The binder covers a mostly helical patch on a bacterial response regulatory domain-containing protein, where exposed hydrophobic side chains lie among charged ones.

Target sequence: MNKTAFNVLLIEDDDVDAMVVERALCQLGCDYSLQRVKDGIEALEWLHENKSKRPFITLLDLNMPRMGGLEMLERVRQDESLQDLPVFVLTTSNSPNEVAASYRLNVAGYFSKTSLGQGFQSLSDLLVKYWQLAELPR

The starting design is a 67-residue minibinder: MTKEEKIKFLDEVFDELFEVRYALIRLQERLEEEGASEEVIEFNARAIEGVSDVLKKIIQEIEELEQ

The two are predicted to dock like this:
Amino acid sequence: MNKTAFNVLLIEDDDVDAMVVERALCQLGCDYSLQRVKDGIEALEWLHENKSKRPFITLLDLNMPRMGGLEMLERVRQDESLQDLPVFVLTTSNSPNEVAASYRLNVAGYFSKTSLGQGFQSLSDLLVKYWQLAELPR
Amino acid sequence: MTKEEKIKFLDEVFDELFEVRYALIRLQERLEEEGASEEVIEFNARAIEGVSDVLKKIIQEIEELEQ
Repeated sequence: MNKTAFNVLLIEDDDVDAMVVERALCQLGCDYSLQRVKDGIEALEWLHENKSKRPFITLLDLNMPRMGGLEMLERVRQDESLQDLPVFVLTTSNSPNEVAASYRLNVAGYFSKTSLGQGFQSLSDLLVKYWQLAELPR
Repeated sequence: MTKEEKIKFLDEVFDELFEVRYALIRLQERLEEEGASEEVIEFNARAIEGVSDVLKKIIQEIEELEQ
């Protein structure tokens, strides 16, 4: 099992938030890879074309143009080849309705950008430990 | 101020401005929903861009100090 690189798919249309995520990953001091897509349509295309690049962890912003994150996630869960994808939500909303909807779609976690602070470092620390300890679907 | 102390200060400033940026984004949504004038909506959009530019510069400064 190859666990020497921490592989992340970031689904995020905001350049500032994406820069902060990449900085947080860089500061971990481990080998990582970051692939970014900017909306749910691009995400679904990338996922179908890159199944061989699993395992990876997915960070999903719900607030995106064209196809929002909840719609994208629903399509992922209905697709037999993608339905086991590990997804963490990272978004600005702390709406109880969006939290509940996300967990009904079997997300591994839901994190508010405004609650994390410090350039998302606490989240990146959590995710790398999850990556190191968890058995992830290929 | 040491290099580490300067970086910590810049991180704190970044965190404060990052929160301001989200407040402006939420304000933008409300202005559009409640039908504010296009002038006010455009002015707030430019404020978001300005804060975004400052945040990018702060990250660049931190990265230069870490080299």

Its first helix meets target Asp14, Val16, Asp17, Val20 and Phe120, and its second lies against target Met19 and Arg23. Every structure and outcome here is computed, not measured. Each variant is compared with the working design, the best so far.

## Position 59

Binder Ile59 rests against target Met19 and Arg23, so what does I59V do? Predicted affinity holds steady. Valine keeps Met19 but loses Arg23, a contact that seems dispensable here. Isoleucine stays.

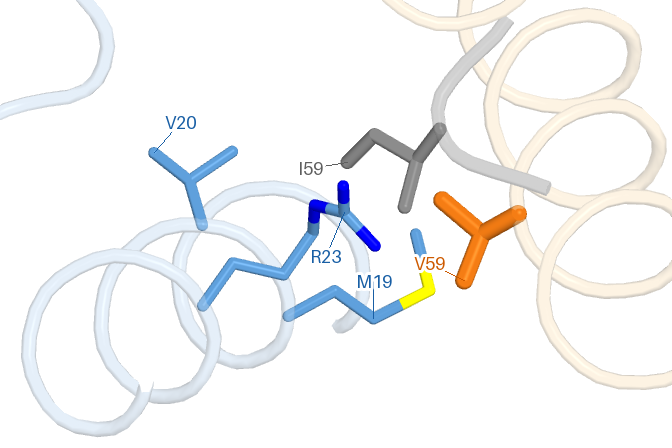
I59V beside target Met19, Val20 and Arg23, with the old side chain gray, the new one orange and target residues blue. Each close-up shows one of several predicted models, with close polar atoms joined by dashes; the description keeps to bonds found in a majority of the models.

## Position 26

What about R26H, where the binder's arginine only grazes target Thr114? The prediction is about level. Histidine makes no lasting contact, but there was probably little to lose. Arg26 remains.

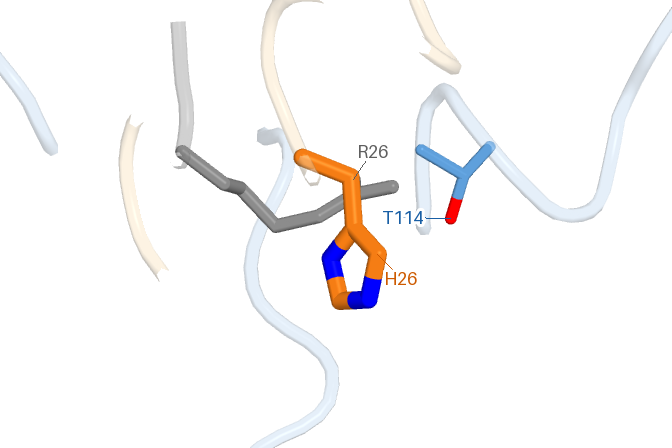
R26H near target Thr114.

## Position 18

Binder Phe18 lies against target Val20 and Phe120. How does F18Y fare? The modelled interface improves. Tyrosine keeps those contacts, reaches target Val16 and hydrogen-bonds to target Asp17. An aromatic ring with a hydroxyl plausibly suits this border between hydrophobic and acidic surface. Tyr18 enters the working design.

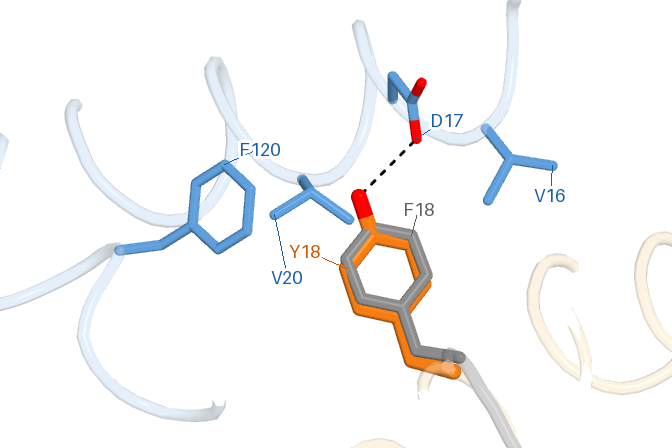
F18Y among target Val16, Asp17, Val20 and Phe120.

## Positions 18 and 52

What follows from Y18V+S52L, which replaces that tyrosine, bonded to target Asp17, and a binder serine that brushes target Val16? The variant underperforms in silico and cannot be placed reliably on the target. Losing the ring and hydroxyl may be responsible, or leucine may crowd the interface; the pair cannot separate these. Both swaps are dropped.

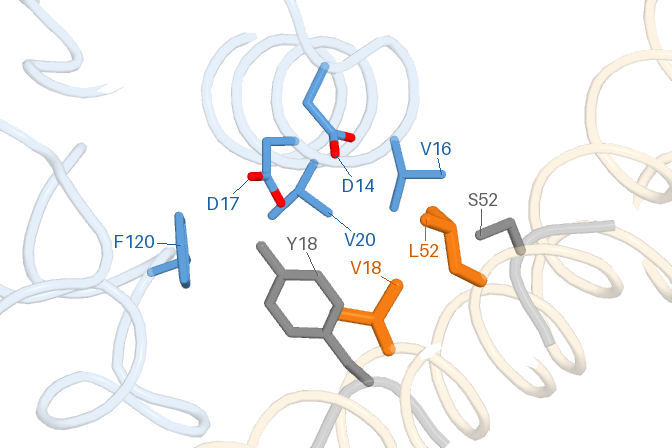
Y18V+S52L with target Asp14, Val16, Asp17, Val20 and Phe120.

## Position 21

Binder Arg21 forms salt bridges with target Asp14 and Asp17 and leans on Val16. What does R21V do? Predicted affinity falls sharply, and the binding arrangement becomes uncertain. A short, uncharged side chain presumably leaves those carboxylates without their partner. Arginine stays.

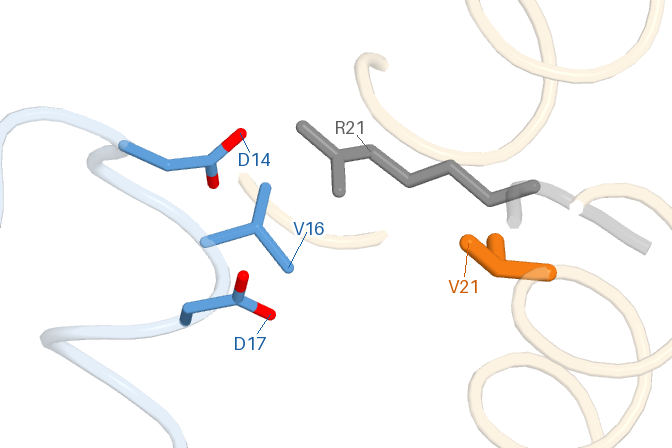
R21V near target Asp14, Val16 and Asp17.

## Position 22

How does Y22M fare, given that binder Tyr22 hydrogen-bonds to target Asp17 and touches Thr92, Lys113 and Thr114? It comes out about even in the prediction. Methionine keeps only the threonine contacts, and binder Asp15 loses touch with target Gln118. Tyrosine's hydrogen bond appears expendable, but the swap is not adopted.

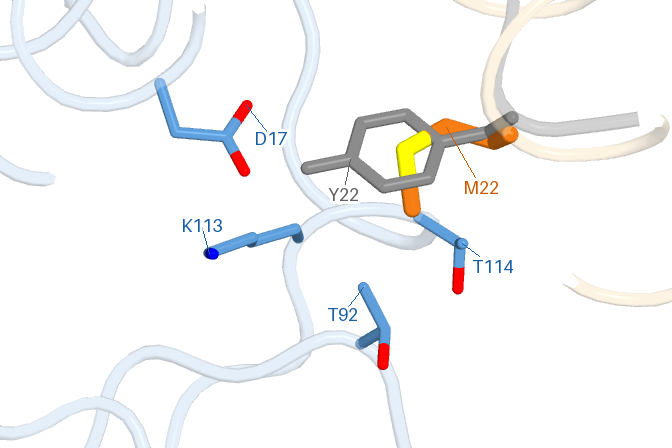
Y22M with target Asp17, Thr92, Lys113 and Thr114.

## Position 62

Binder Ile62 sits against target Arg23. What comes of I62V? The modelled interface is neither better nor worse. Valine still reaches Arg23, so the extra carbon seems unimportant. Ile62 is retained.

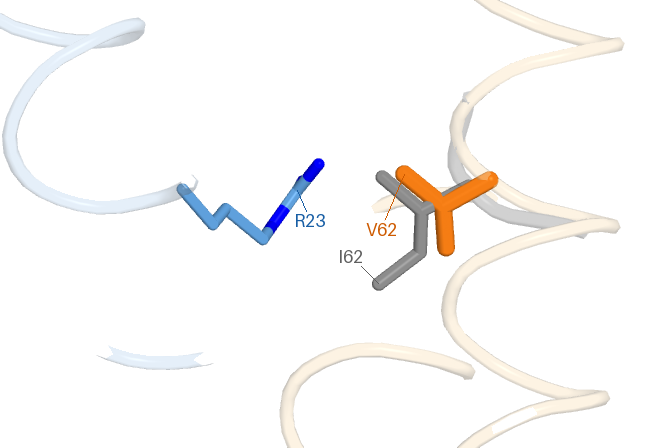
I62V beside target Arg23.

## Serine at 22

What does Y22S do to a site touching target Asp17, Thr92, Lys113 and Thr114? Predicted affinity hardly moves. Serine merely skims Thr114, while binder Lys56 gains a salt bridge with target Asp15. That might compensate, or the ring may contribute little. The working design is unchanged.

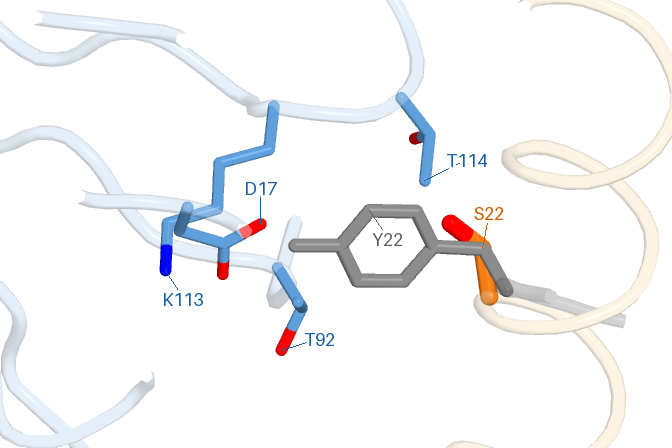
Y22S with target Asp17, Thr92, Lys113 and Thr114.

## Glutamine at 21

How does R21Q fare in place of the arginine that bridges target Asp14 and Asp17? It is predicted to bind more weakly, with no dependable placement. Glutamine can donate hydrogen bonds but, like valine, is neutral, which suggests that these aspartates need a positive charge. The swap is discarded.

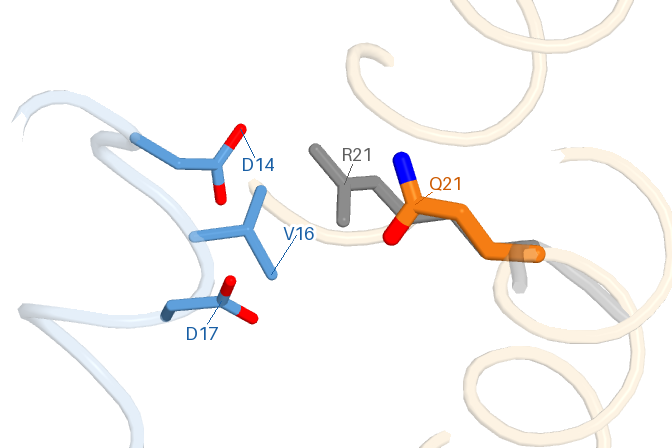
R21Q near target Asp14, Val16 and Asp17.

## Asparagine at 22

And Y22N, which also removes the tyrosine bonded to target Asp17? It performs about equally in silico. Asparagine only brushes target Lys113 and Thr114, and the bridge from binder Lys56 to target Asp15 appears again. The position looks tolerant, and Tyr22 stays.

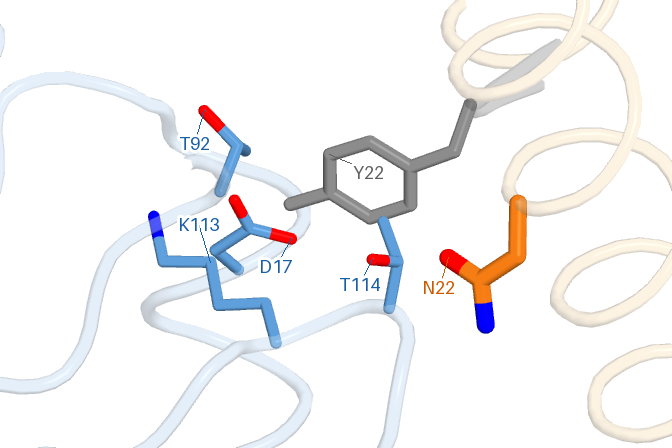
Y22N with target Asp17, Thr92, Lys113 and Thr114.

## Positions 22 and 59

What happens with Y22M+I59F, replacing that same tyrosine and the isoleucine against target Met19 and Arg23? This variant comes out ahead in the prediction. Binder Met22 touches target Thr114, and Phe59 covers Met19 and Arg23. Elsewhere, binder Asp11 gains a hydrogen bond to target Gln27, though binder Glu63 comes close to the like-charged target Glu22.

Since Y22M alone was neutral, the broader surface of phenylalanine is the likelier cause, but I59F is never tested alone. Both swaps carry forward.

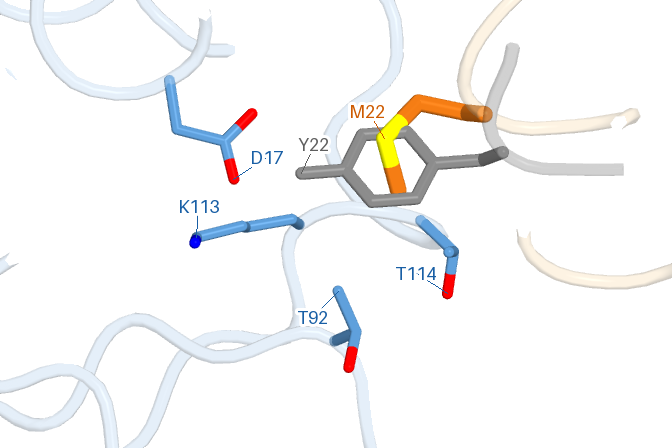
Y22M with target Asp17, Thr92, Lys113 and Thr114.

## Position 55

Binder Leu55 touches target Val16. What does L55M bring? Predicted affinity rises. Methionine contacts the same valine, so its own contacts do not explain the gain. Binder Phe14 now reaches target Met19 and Arg23, perhaps because the flexible methionine lets the helices settle differently. Met55 joins the working design.

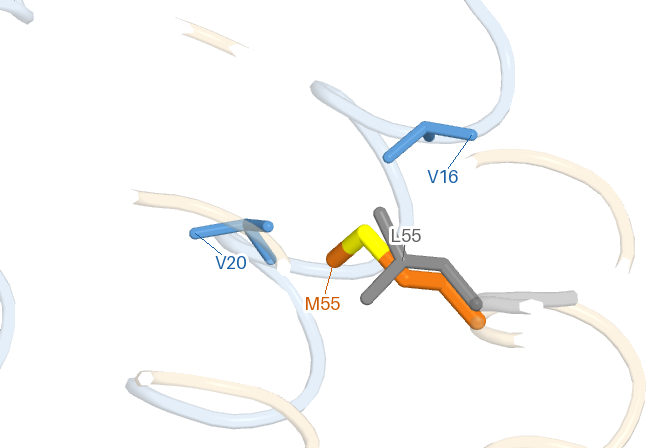
L55M near target Val16 and Val20.

## Position 26 again

With binder Arg26 now resting on target Thr114, how does R26H fare? The prediction is again essentially unchanged. Histidine keeps the contact, which apparently does not require arginine. Arg26 stays.

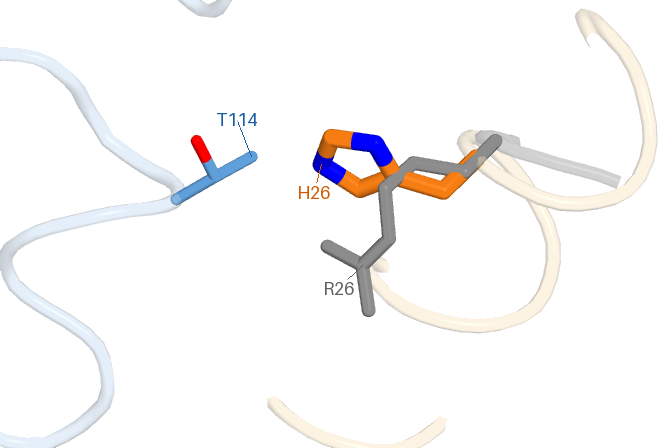
R26H beside target Thr114.

## Positions 11 and 21

Binder Asp11 forms a salt bridge with target Arg23 and a hydrogen bond with Gln27, while binder Arg21 pairs with target Asp14 and Asp17 and touches Val16. What does D11S+R21K do? The modelled interface deteriorates.

Lysine keeps the salt bridges but loses Val16, and serine only grazes Arg23. Binder Phe14 loses target Met19, and binder Glu66 loses its bridge to Arg23. New contacts from binder Ile25, Arg26 and Lys56 to target Thr92, the Thr114 backbone and Asp15, respectively, evidently fall short of compensating. Either swap could be responsible, and neither is kept.

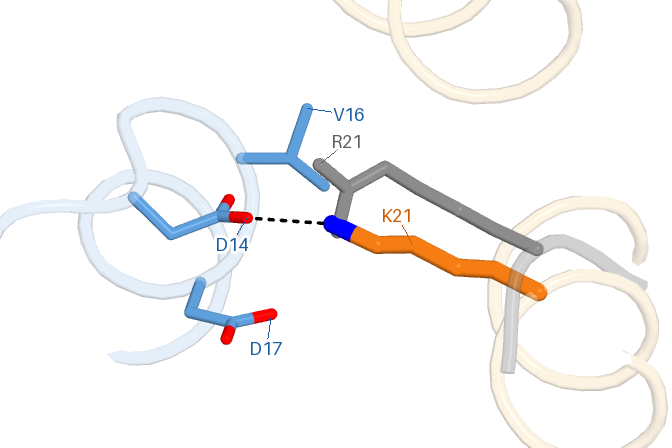
R21K with target Asp14, Val16 and Asp17.

## Position 25

What comes of I25V, where the binder's isoleucine has no persistent target contact? Predicted affinity stays about the same. Valine also stays clear of the target, which probably explains the indifference. Ile25 remains.

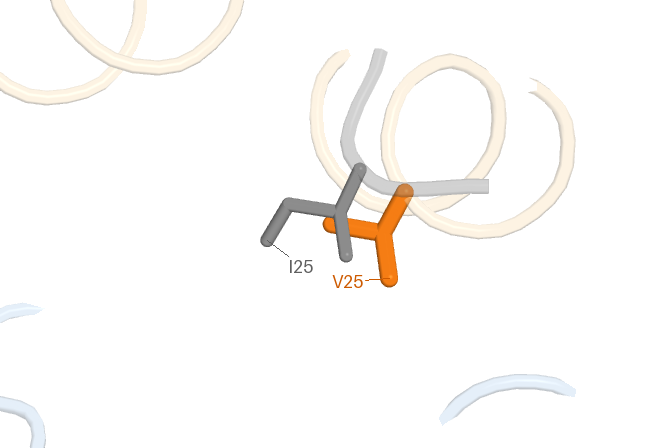
I25V, with no target residue close enough to be drawn.

## Position 19

Binder Glu19 lies against target Gly117. How does E19N fare? It finishes about level in silico. Asparagine lightly touches target Gly117 and Gln118, suggesting that this loop asks little of the position. Glu19 is retained.

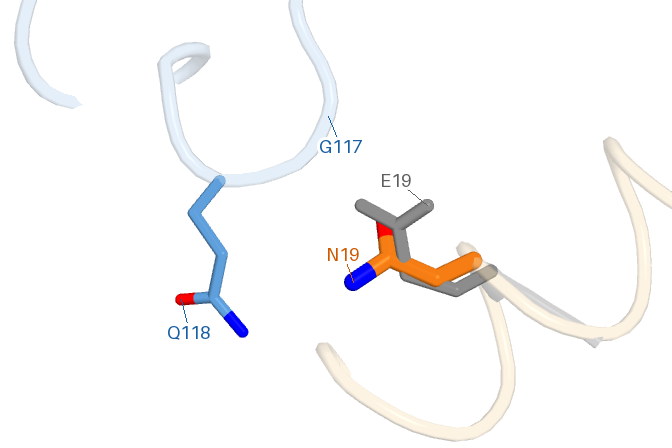
E19N near target Gly117 and Gln118.

## What the target wants

The best design carries F18Y+Y22M+L55M+I59F and is predicted to bind far more tightly than the start, through a confidently modelled interface.

Final sequence: MTKEEKIKFLDEVFDELYEVRMALIRLQERLEEEGASEEVIEFNARAIEGVSDVMKKIFQEIEELEQ

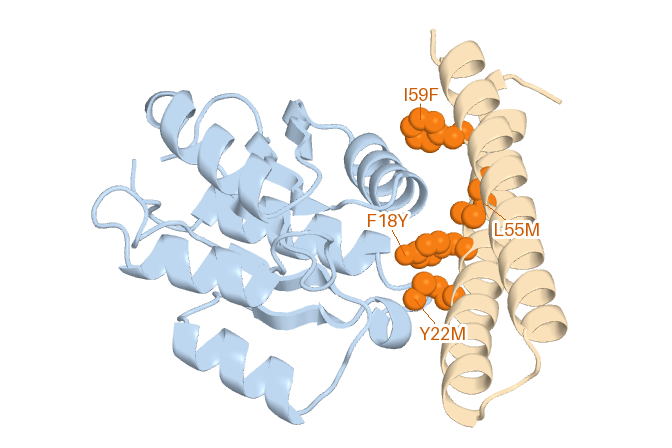
The final complex, with the target pale blue, the binder pale orange and side chains that differ from the start as orange spheres.

The predictions favor arginine at binder position 21, facing target Asp14 and Asp17, and tyrosine at 18, covering target Val16, Val20 and Phe120 while bonding to Asp17. They also favor hydrophobic cover over target Val16, Met19 and Val20, supplied by binder Phe14, Met55 and probably Phe59. Binder Asp11 and Glu66 offer acidic partners to target Arg23, although neither is tested alone.

Binder positions 19, 22, 25, 26 and 62 tolerate the swaps tried, with no predicted gain from any of them singly. The predictions argue against a neutral side chain at 21, against valine at 18 combined with leucine at 52, and against serine at 11 combined with lysine at 21.